The target, a protein tyrosine phosphatase: MVQSVLMVCLGNICRSPTAEAVLRRMAADAGLRLQVDSAGTGGWHVDKPPHPPAIRAAAARGYDLSALRARQVTERDFSRFDLIVAMDRDNLATLERLRPAGSGARLRLLLDYAGAACGGEVPDPYFTGDYETALDLIEAGCAGLVEALRRGCATQPQ

The starting design, a 90-residue minibinder: RPVRREDLEEVVKELEKLRELFEAFGLTSMANPLEDGLEDFLNGMSQRNAYEYFTNSIKQLRKVAKAKGLKPFDERLEDLEKAVERAFGQ

Computed backbone of the complex, before any changes:
Amino acid sequence: MVQSVLMVCLGNICRSPTAEAVLRRMAADAGLRLQVDSAGTGGWHVDKPPHPPAIRAAAARGYDLSALRARQVTERDFSRFDLIVAMDRDNLATLERLRPAGSGARLRLLLDYAGAACGGEVPDPYFTGDYETALDLIEAGCAGLVEALRRGCATQPQ
Amino acid sequence: RPVRREDLEEVVKELEKLRELFEAFGLTSMANPLEDGLEDFLNGMSQRNAYEYFTNSIKQLRKVAKAKGLKPFDERLEDLEKAVERAFGQ
């Protein structure tokens, strides 16, 4: 049974803090008691708040990212979280390289939960400038993840 | 080994060329991550972190340029990558 989810992107200032807030909200609305956090595969932004355009785009949809601070993924995260969810395949590859032997955390790609967008990636708005598309995809992925969590199949093979 | 001034100057020169190209295409904000990285390096980011930051940023900019069909950026990004490798690589 999945009780903890870590959302992971490159810098932990745009995509994964947004995904954390979205998942936390949607899980609460669905009556799930879920521990949600986020982290980055890179350490360049550690302790920085989310990027201001990401904060603004999320706030426009009612998600408050302002208290979140960037951190880097560590090996301990693979024992602290049941499920670790990557925004893109580069994130996923880095997580696979970091994973300690014998760790129990399951690794998944966010948009594998997203029906029509299954197999896709969330583009990095830090480079694209398109925070709305990233947020649309994050919401779609998180909605599908919440449904999978409710059914007890979030860690099923895809 | 320490970053040589001449090599860093070449990175700056290639960043300026890229900025001008982004401006010509109305995409000025796409240069911001590269400029952030240079500022962070000058303010104490380690050579290893700067190398990783720039190489990841160039990889991401290549993805964006390909998705937007921006072929004129290919040569500029390649030249920047070579300058970054010379300045920060091993």
């Amino acid at each position: 049974m999945v009780q903890s989810v870590l959302m992971v992107c490159l810098g932990n200032i745009c995509r994964s803090p947004t995904a954390e807030a979205v998942l936390r909200r949607m899980a609460a609305d669905a009556g799930l008691r879920l521990q949600v956090d986020s982290a980055g595969t890179g350490g360049w932004h550690v302790d920085k708040p989310p990027h201001p355009p990401a904060i603004r785009a999320a706030a426009a949809r009612g998600y408050d990212l302002s208290a979140l601070r960037a951190r880097q993924v560590t090996e301990r995260d693979f024992s602290r979280f049941d499920l670790i969810v990557a925004m893109d395949r580069d994130n996923l590859a880095t997580l696979e390289r970091l994973r300690p032997a014998g760790s129990g955390a399951r690794l998944r790609l966010l948009l594998d939960y997203a029906g029509a967008a299954c197999g896709g990636e969330v583009p990095d708005p830090y480079f694209t400038g398109d925070y709305e598309t990233a947020l649309d995809l994050i919401e779609a992925g998180c909605a599908g993840l919440v449904e999978a969590l409710r059914r007890g199949c979030a860690t099923q093979p895809q | 080994r320490p970053v040589r001034r001449e090599d860093l100057e070449e990175v700056v020169k290639e960043l300026e060329k890229l900025r001008e190209l982004f401006e010509a295409f109305g995409l000025t904000s796409m240069a911001n991550p590269l400029e952030d990285g240079l500022e962070d390096f000058l303010n104490g980011m380690s050579q290893r972190n700067a190398y990783e930051y720039f190489t990841n940023s160039i990889k991401q900019l290549r993805k964006v340029a390909k998705a937007k069909g921006l072929k004129p950026f290919d040569e500029r990004l390649e030249d920047l990558e070579k300058a970054v490798e010379r300045a920060f690589g091993q």

The site on the target included Asp90, Tyr126, Phe127 and Thr128 in helices, along with Leu10, Trp44, His45, Lys48, His51 and Gly129 in loops. The binder faced it mainly with its second and third helices. All the structures and binding outcomes here came from computation, with no experiments behind them.

At the start, Pro33 in binder helix 2 lay against the target's Tyr126 and Phe127, while Asp36 hydrogen-bonded to that tyrosine and Asp40 paired with target Lys48. In binder helix 3, Tyr53 and Asn56 met target Trp44; Ser57, Gln60, Leu61 and Val64 gathered around target Phe127; and Lys59 and Lys63 formed salt bridges with target Asp90. Each candidate was built from, and compared with, the best design up to that point, which I'll call the parent.

Predicted binding affinity following Asn56Gln, in helix 3, turned out higher. The asparagine had rested against target Trp44, and the glutamine kept that contact while also reaching target Leu10. Glutamine carries the same neutral amide on a chain one methylene longer, so the gain plausibly came from covering more of this hydrophobic patch without adding a charge. This candidate became the parent.

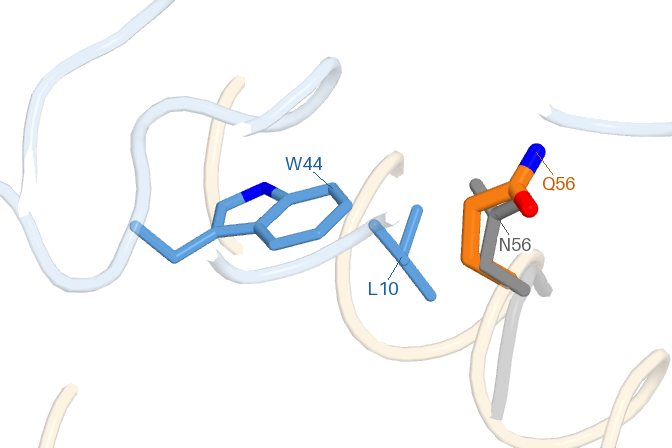
Asn56Gln, with the old side chain in gray, the new one in orange, and target Leu10 and Trp44 in blue. In every panel, a dashed line is a polar contact in that particular model; the text follows the consensus of the predictions, so the two can differ.

Leu15Val in helix 1 and Glu81Arg in helix 4, placed together in the parent, seemed favorable to modelled binding. Neither position had a lasting contact with the target before or after, and binder Asn49 lost its backbone hydrogen bond to target Trp44. The contacts don't explain the improvement, and neither mutation was tried alone. Both were carried forward.

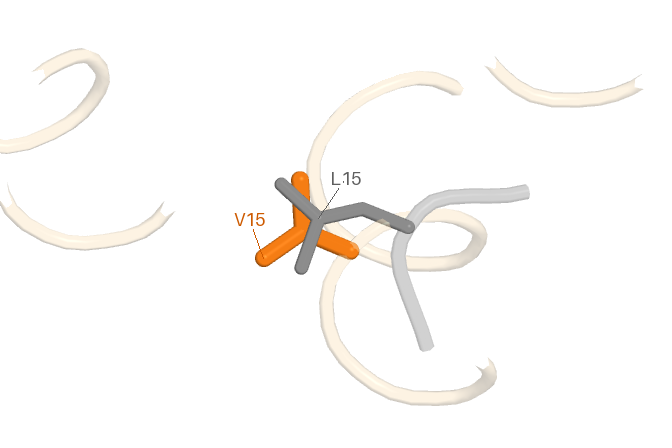
Leu15Val, with no target residue near enough to be drawn.

The binder bearing Tyr53Ile and Gln56Ser, both in helix 3, was predicted to underperform the parent by a wide margin. Tyr53 had touched target Trp44 and Tyr126 and hydrogen-bonded to the latter, whereas isoleucine, shorter and without a hydroxyl, kept only Trp44. Ser56 also held on to Trp44 but lost target Leu10, and binder Val64 came away from target Phe127. Losing the tyrosine's span between the target's rings probably mattered, though the two mutations can't be separated.

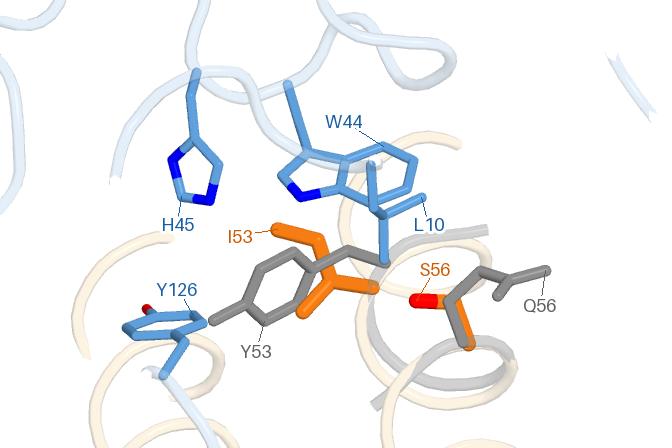
Tyr53Ile and Gln56Ser with target Leu10, Trp44, His45 and Tyr126.

With Gln56Arg, computed affinity came out far lower. Arginine still lay against target Leu10 and Trp44, and binder Met45 even gained a contact with that tryptophan, so lost packing was not an evident cause. My inference is that a long, positively charged side chain was hard to accommodate against this hydrophobic patch. Gln56 stayed.

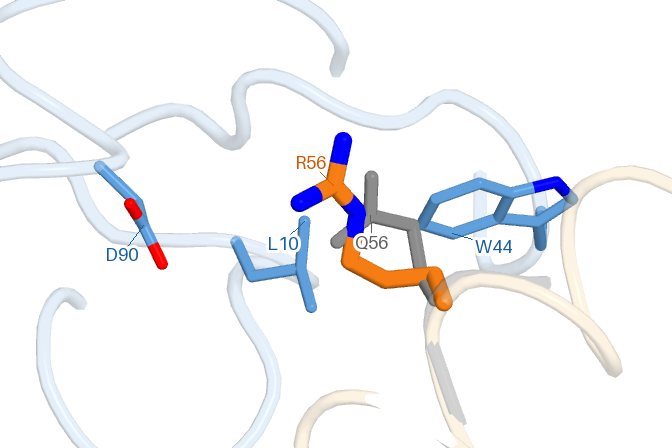
Gln56Arg with target Leu10, Trp44 and Asp90.

Putting Pro33Ile into helix 2 of the parent appeared strongly unfavorable to predicted binding. Isoleucine met the same target rings as proline, Tyr126 and Phe127, but binder Asp36 lost its hydrogen bond to Tyr126, and binder Lys63 lost a salt bridge the parent had made with target Glu121. A branched side chain in place of the compact proline ring may have shifted how the whole binder sat.

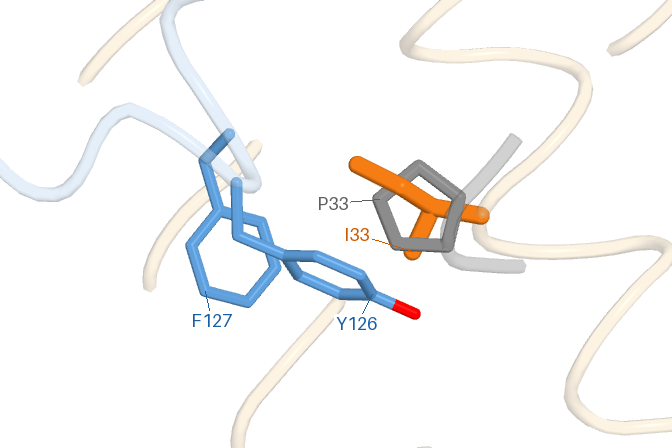
Pro33Ile beside target Tyr126 and Phe127.

The candidate carrying Gln60Lys, in helix 3, fell short of the parent in the predictions. Lysine preserved the glutamine's contact with target Phe127, added salt bridges to target Asp88 and Asp124, and leaned against the latter. It also brought its positive charge close to target Arg15. That repulsion, along with the cost of stripping water from a charged group, may have outweighed the new pairings.

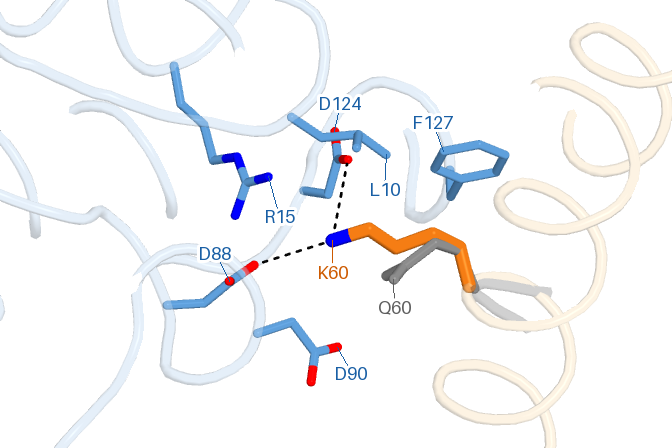
Gln60Lys among target Arg15, Asp88, Asp124 and Phe127.

Expected affinity after Lys59Asp, also in helix 3, was lower. The lysine had formed a salt bridge with target Asp90, while the aspartate found no stable partner on the target. A short acidic side chain is poorly suited to engaging another carboxylate, so the loss of the link to Asp90 is the likely explanation.

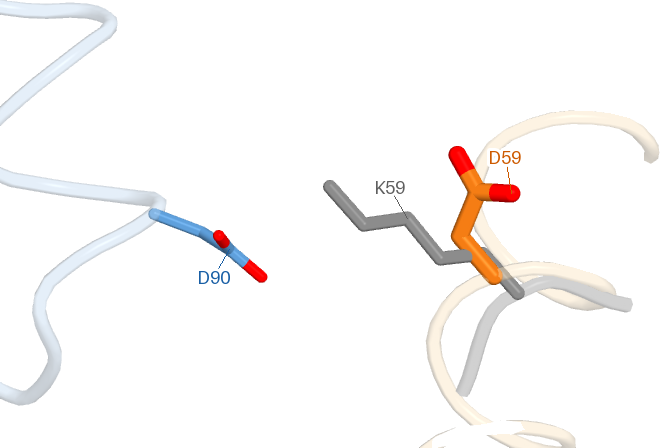
Lys59Asp shown with target Asp90.

Asp36Met in helix 2 and Leu61Trp in helix 3, introduced together, looked unfavorable to computed binding. Methionine traded the aspartate's hydrogen bond to target Tyr126 for packing against that ring and target His51. Tryptophan touched target Phe127 as leucine had, but binder Val64 lost its hold on target Phe127 and Thr128. The missing hydrogen bond, crowding by the large indole, or both could have been responsible.

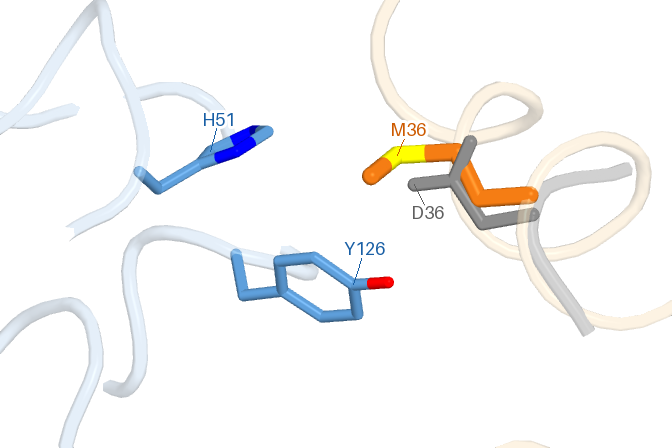
Asp36Met with target His51 and Tyr126.

The binder with Ser57Trp, in helix 3, was predicted to do far worse than the parent. Serine had sat against target Phe127, and with tryptophan there the binder could not be reliably placed on the target, which left no new contacts to interpret. The simplest reading is that a space suited to serine had no room for the largest side chain.

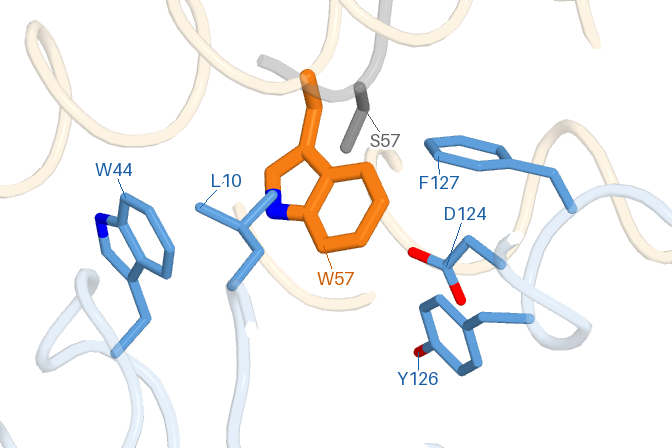
Ser57Trp with target Leu10, Trp44, Asp124, Tyr126 and Phe127.

Modelled affinity following Asn49Arg, in helix 3, was essentially unchanged. The parent's asparagine only grazed target Gly43 and Trp44. Arginine hydrogen-bonded to the backbone of Gly43, made a backbone hydrogen bond with Trp44 and rested against it. Those additions may just have repaid the cost of ordering a flexible, well-hydrated side chain, and the mutation was not kept.

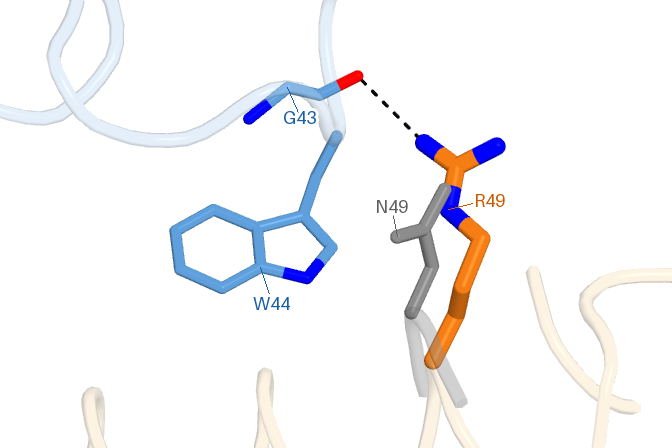
Asn49Arg near target Gly43 and Trp44.

Adding Pro33Trp and Ser57Val to the parent seemed very damaging to predicted binding. The proline had lain against target Tyr126 and Phe127, and the serine against Phe127, but the double mutant gave no trustworthy bound arrangement. Both mutations added bulk beside the same target ring, which suggests crowding, although the result doesn't tell us whether valine alone would have been tolerated.

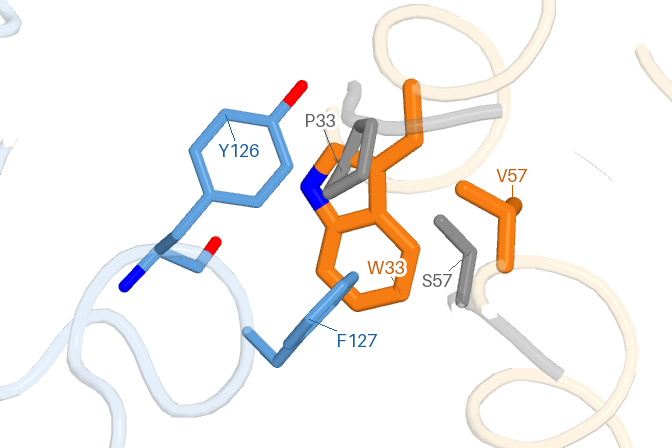
Pro33Trp and Ser57Val with target Tyr126 and Phe127.

The candidate bearing Gln60Asn underperformed the parent in computed binding. Asparagine still touched target Phe127, so the contacts offer no clear explanation. The shorter amide may have filled the space less snugly. Taken with the lysine result, this suggests that both glutamine's length and its neutrality suited the position.

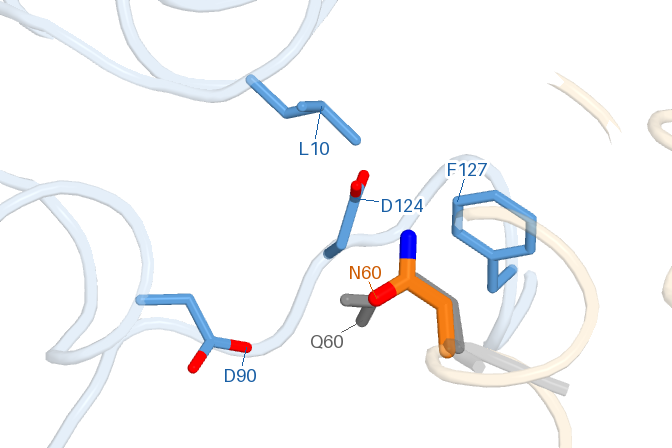
Gln60Asn with target Leu10, Asp90, Asp124 and Phe127.

After Asn49Lys and Gln56Ala together, predicted affinity turned out about the same. Lysine replaced the asparagine's glancing contacts with a hydrogen bond to the backbone of target Gly43, while binder Val64 lost touch with target Phe127. Alanine, small as it is, met both target Leu10 and Trp44, as glutamine had. This hints that uncharged contact with that pair mattered more than the amide itself, though the lysine could have masked a loss. The parent was retained.

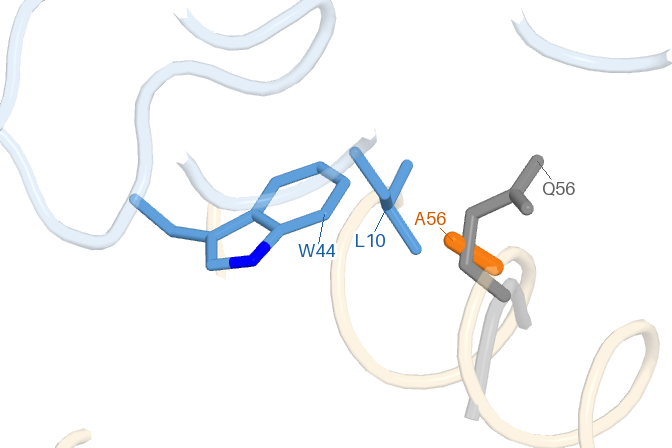
Gln56Ala beside target Leu10 and Trp44.

Asp40Val, placed in helix 2, appeared highly unfavorable to modelled binding. The aspartate had made a salt bridge with target Lys48, whereas valine made no persistent target contact, and binder Val64 again slipped off target Phe127. A nonpolar side chain offers nothing to a lysine's charge, and the size of the drop suggests that this ion pair helped anchor helix 2.

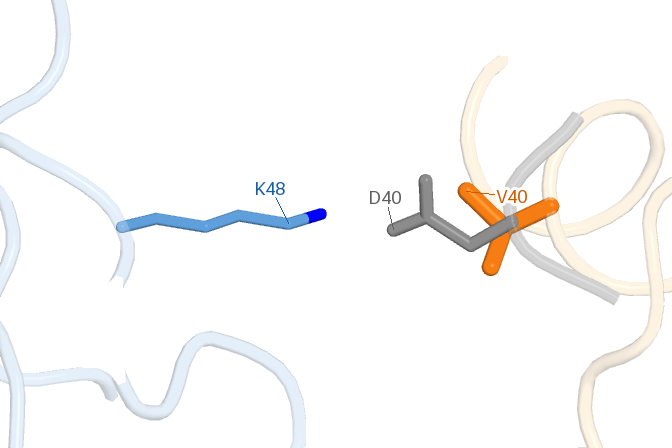
Asp40Val shown with target Lys48.

The binder carrying Pro33Phe trailed far behind the parent in the predictions. Where proline had nestled against target Tyr126 and Phe127, phenylalanine left the complex without a dependable structure. An extra ring might look like a natural partner for those aromatics, but as with isoleucine and tryptophan, the likely trouble was added bulk or the loss of proline's constraint on the backbone.

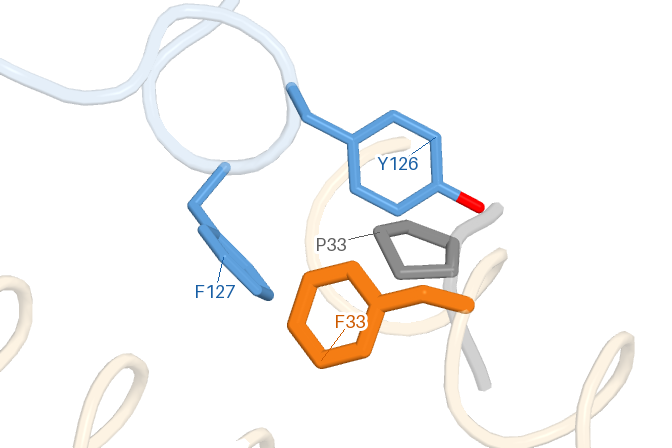
Pro33Phe with target Tyr126 and Phe127.

Computed affinity following Lys59Tyr came out higher. Tyrosine replaced the salt bridge to target Asp90 with a hydrogen bond and also packed against that residue, while binder Lys63 lost its pairing with target Glu121. Read alongside Lys59Asp, this suggests that the position benefited from engaging Asp90 but did not need a positive charge, with the ring perhaps supplying a broader, more rigid surface. This candidate became the parent.

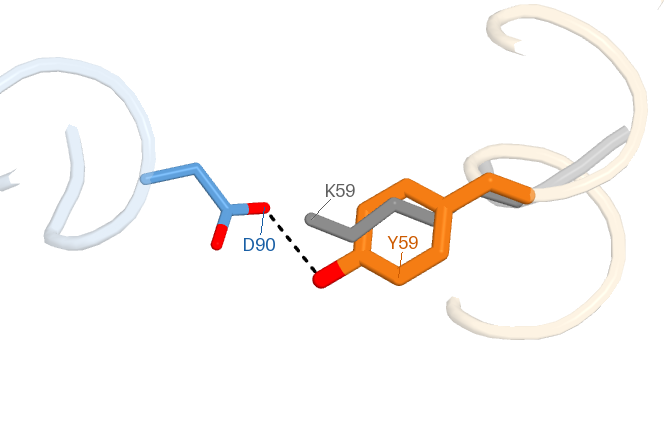
Lys59Tyr shown with target Asp90.

In that parent, Glu52Trp in helix 3 seemed detrimental to expected binding. The glutamate had lain against target Trp44, but the incoming tryptophan hardly brushed it. Glutamate's methylenes can pack on a ring while its charge stays in water, and the bulkier indole may have had no orientation that did the same job.

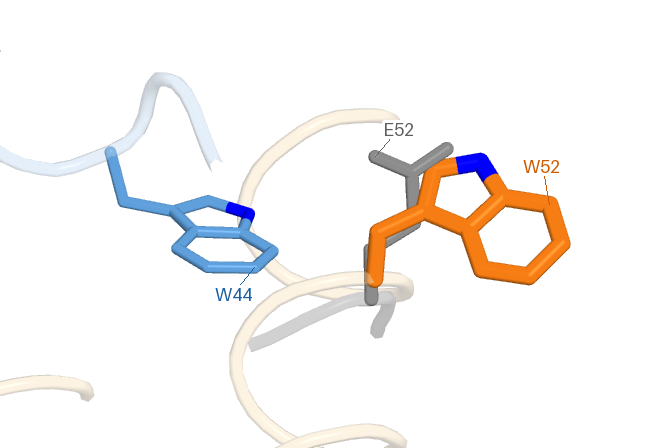
Glu52Trp near target Trp44.

The binder bearing Ser29Phe in helix 2 and Gln47Arg in helix 3 was predicted to perform much like the parent. Phenylalanine settled against target Thr128 and Gly129, which serine had only skimmed, and position 47 had no regular target contact with either side chain. The added packing brought no evident benefit in this pairing, and neither mutation was carried forward.

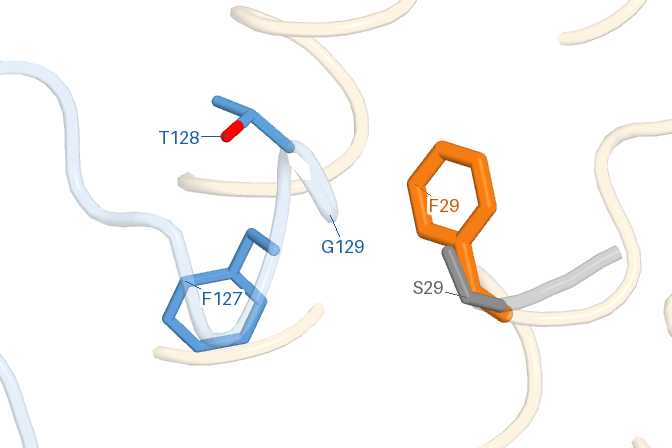
Ser29Phe with target Phe127, Thr128 and Gly129.

The best design overall was the Lys59Tyr candidate, which also carried Leu15Val, Asn56Gln and Glu81Arg. It ranked far above the start in predicted binding, and its interface was modelled with confidence.

Its sequence: RPVRREDLEEVVKEVEKLRELFEAFGLTSMANPLEDGLEDFLNGMSQRNAYEYFTQSIYQLRKVAKAKGLKPFDERLEDLRKAVERAFGQ

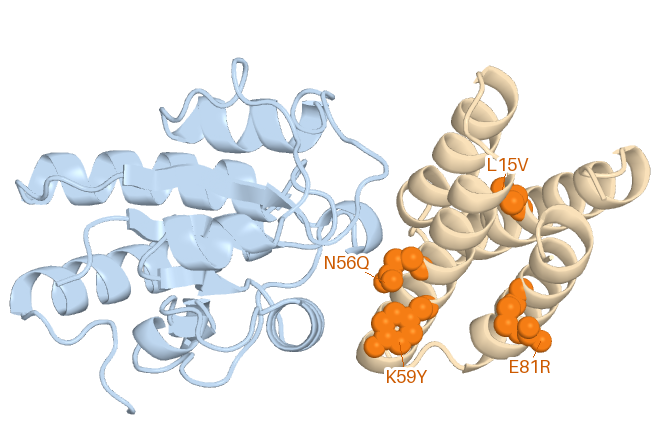
The whole final complex, with the target in pale blue, the binder in pale orange, and side chains that differ from the start as orange spheres.

For a binder to this target, the predictions favored a close fit around the target's Trp44, Tyr126 and Phe127, supported by polar links to its Lys48 and Asp90. On binder helix 2, that meant a compact Pro33 against Tyr126 and Phe127, and an acidic Asp40 opposite Lys48. On binder helix 3, it meant a small Ser57 beside Phe127, neutral Gln56 and Gln60 joining target Leu10 to Trp44 and Phe127 respectively, Glu52 along Trp44, and Tyr59 both packing against and hydrogen-bonding to Asp90.

The best design also kept binder Asp36 and Tyr53 as hydrogen-bond partners for target Tyr126, and Leu61 against target Phe127, though these were only changed in double mutants. Its Lys63, paired with target Asp90, and its Val64, against target Phe127 and Thr128, were never varied. Binder Val15 and Arg81 helped as a pair, for reasons the interface did not reveal.

The predictions argued most strongly against larger residues at binder position 33, tryptophan at 57, arginine at 56 and giving up the salt bridge at 40. They also disfavored an acid at 59, lysine or a shorter amide at 60, and tryptophan at 52. Extra contacts from positions 29 and 49 brought no clear gain, so the modelled preference was for side chains whose size and charge matched the center of the site.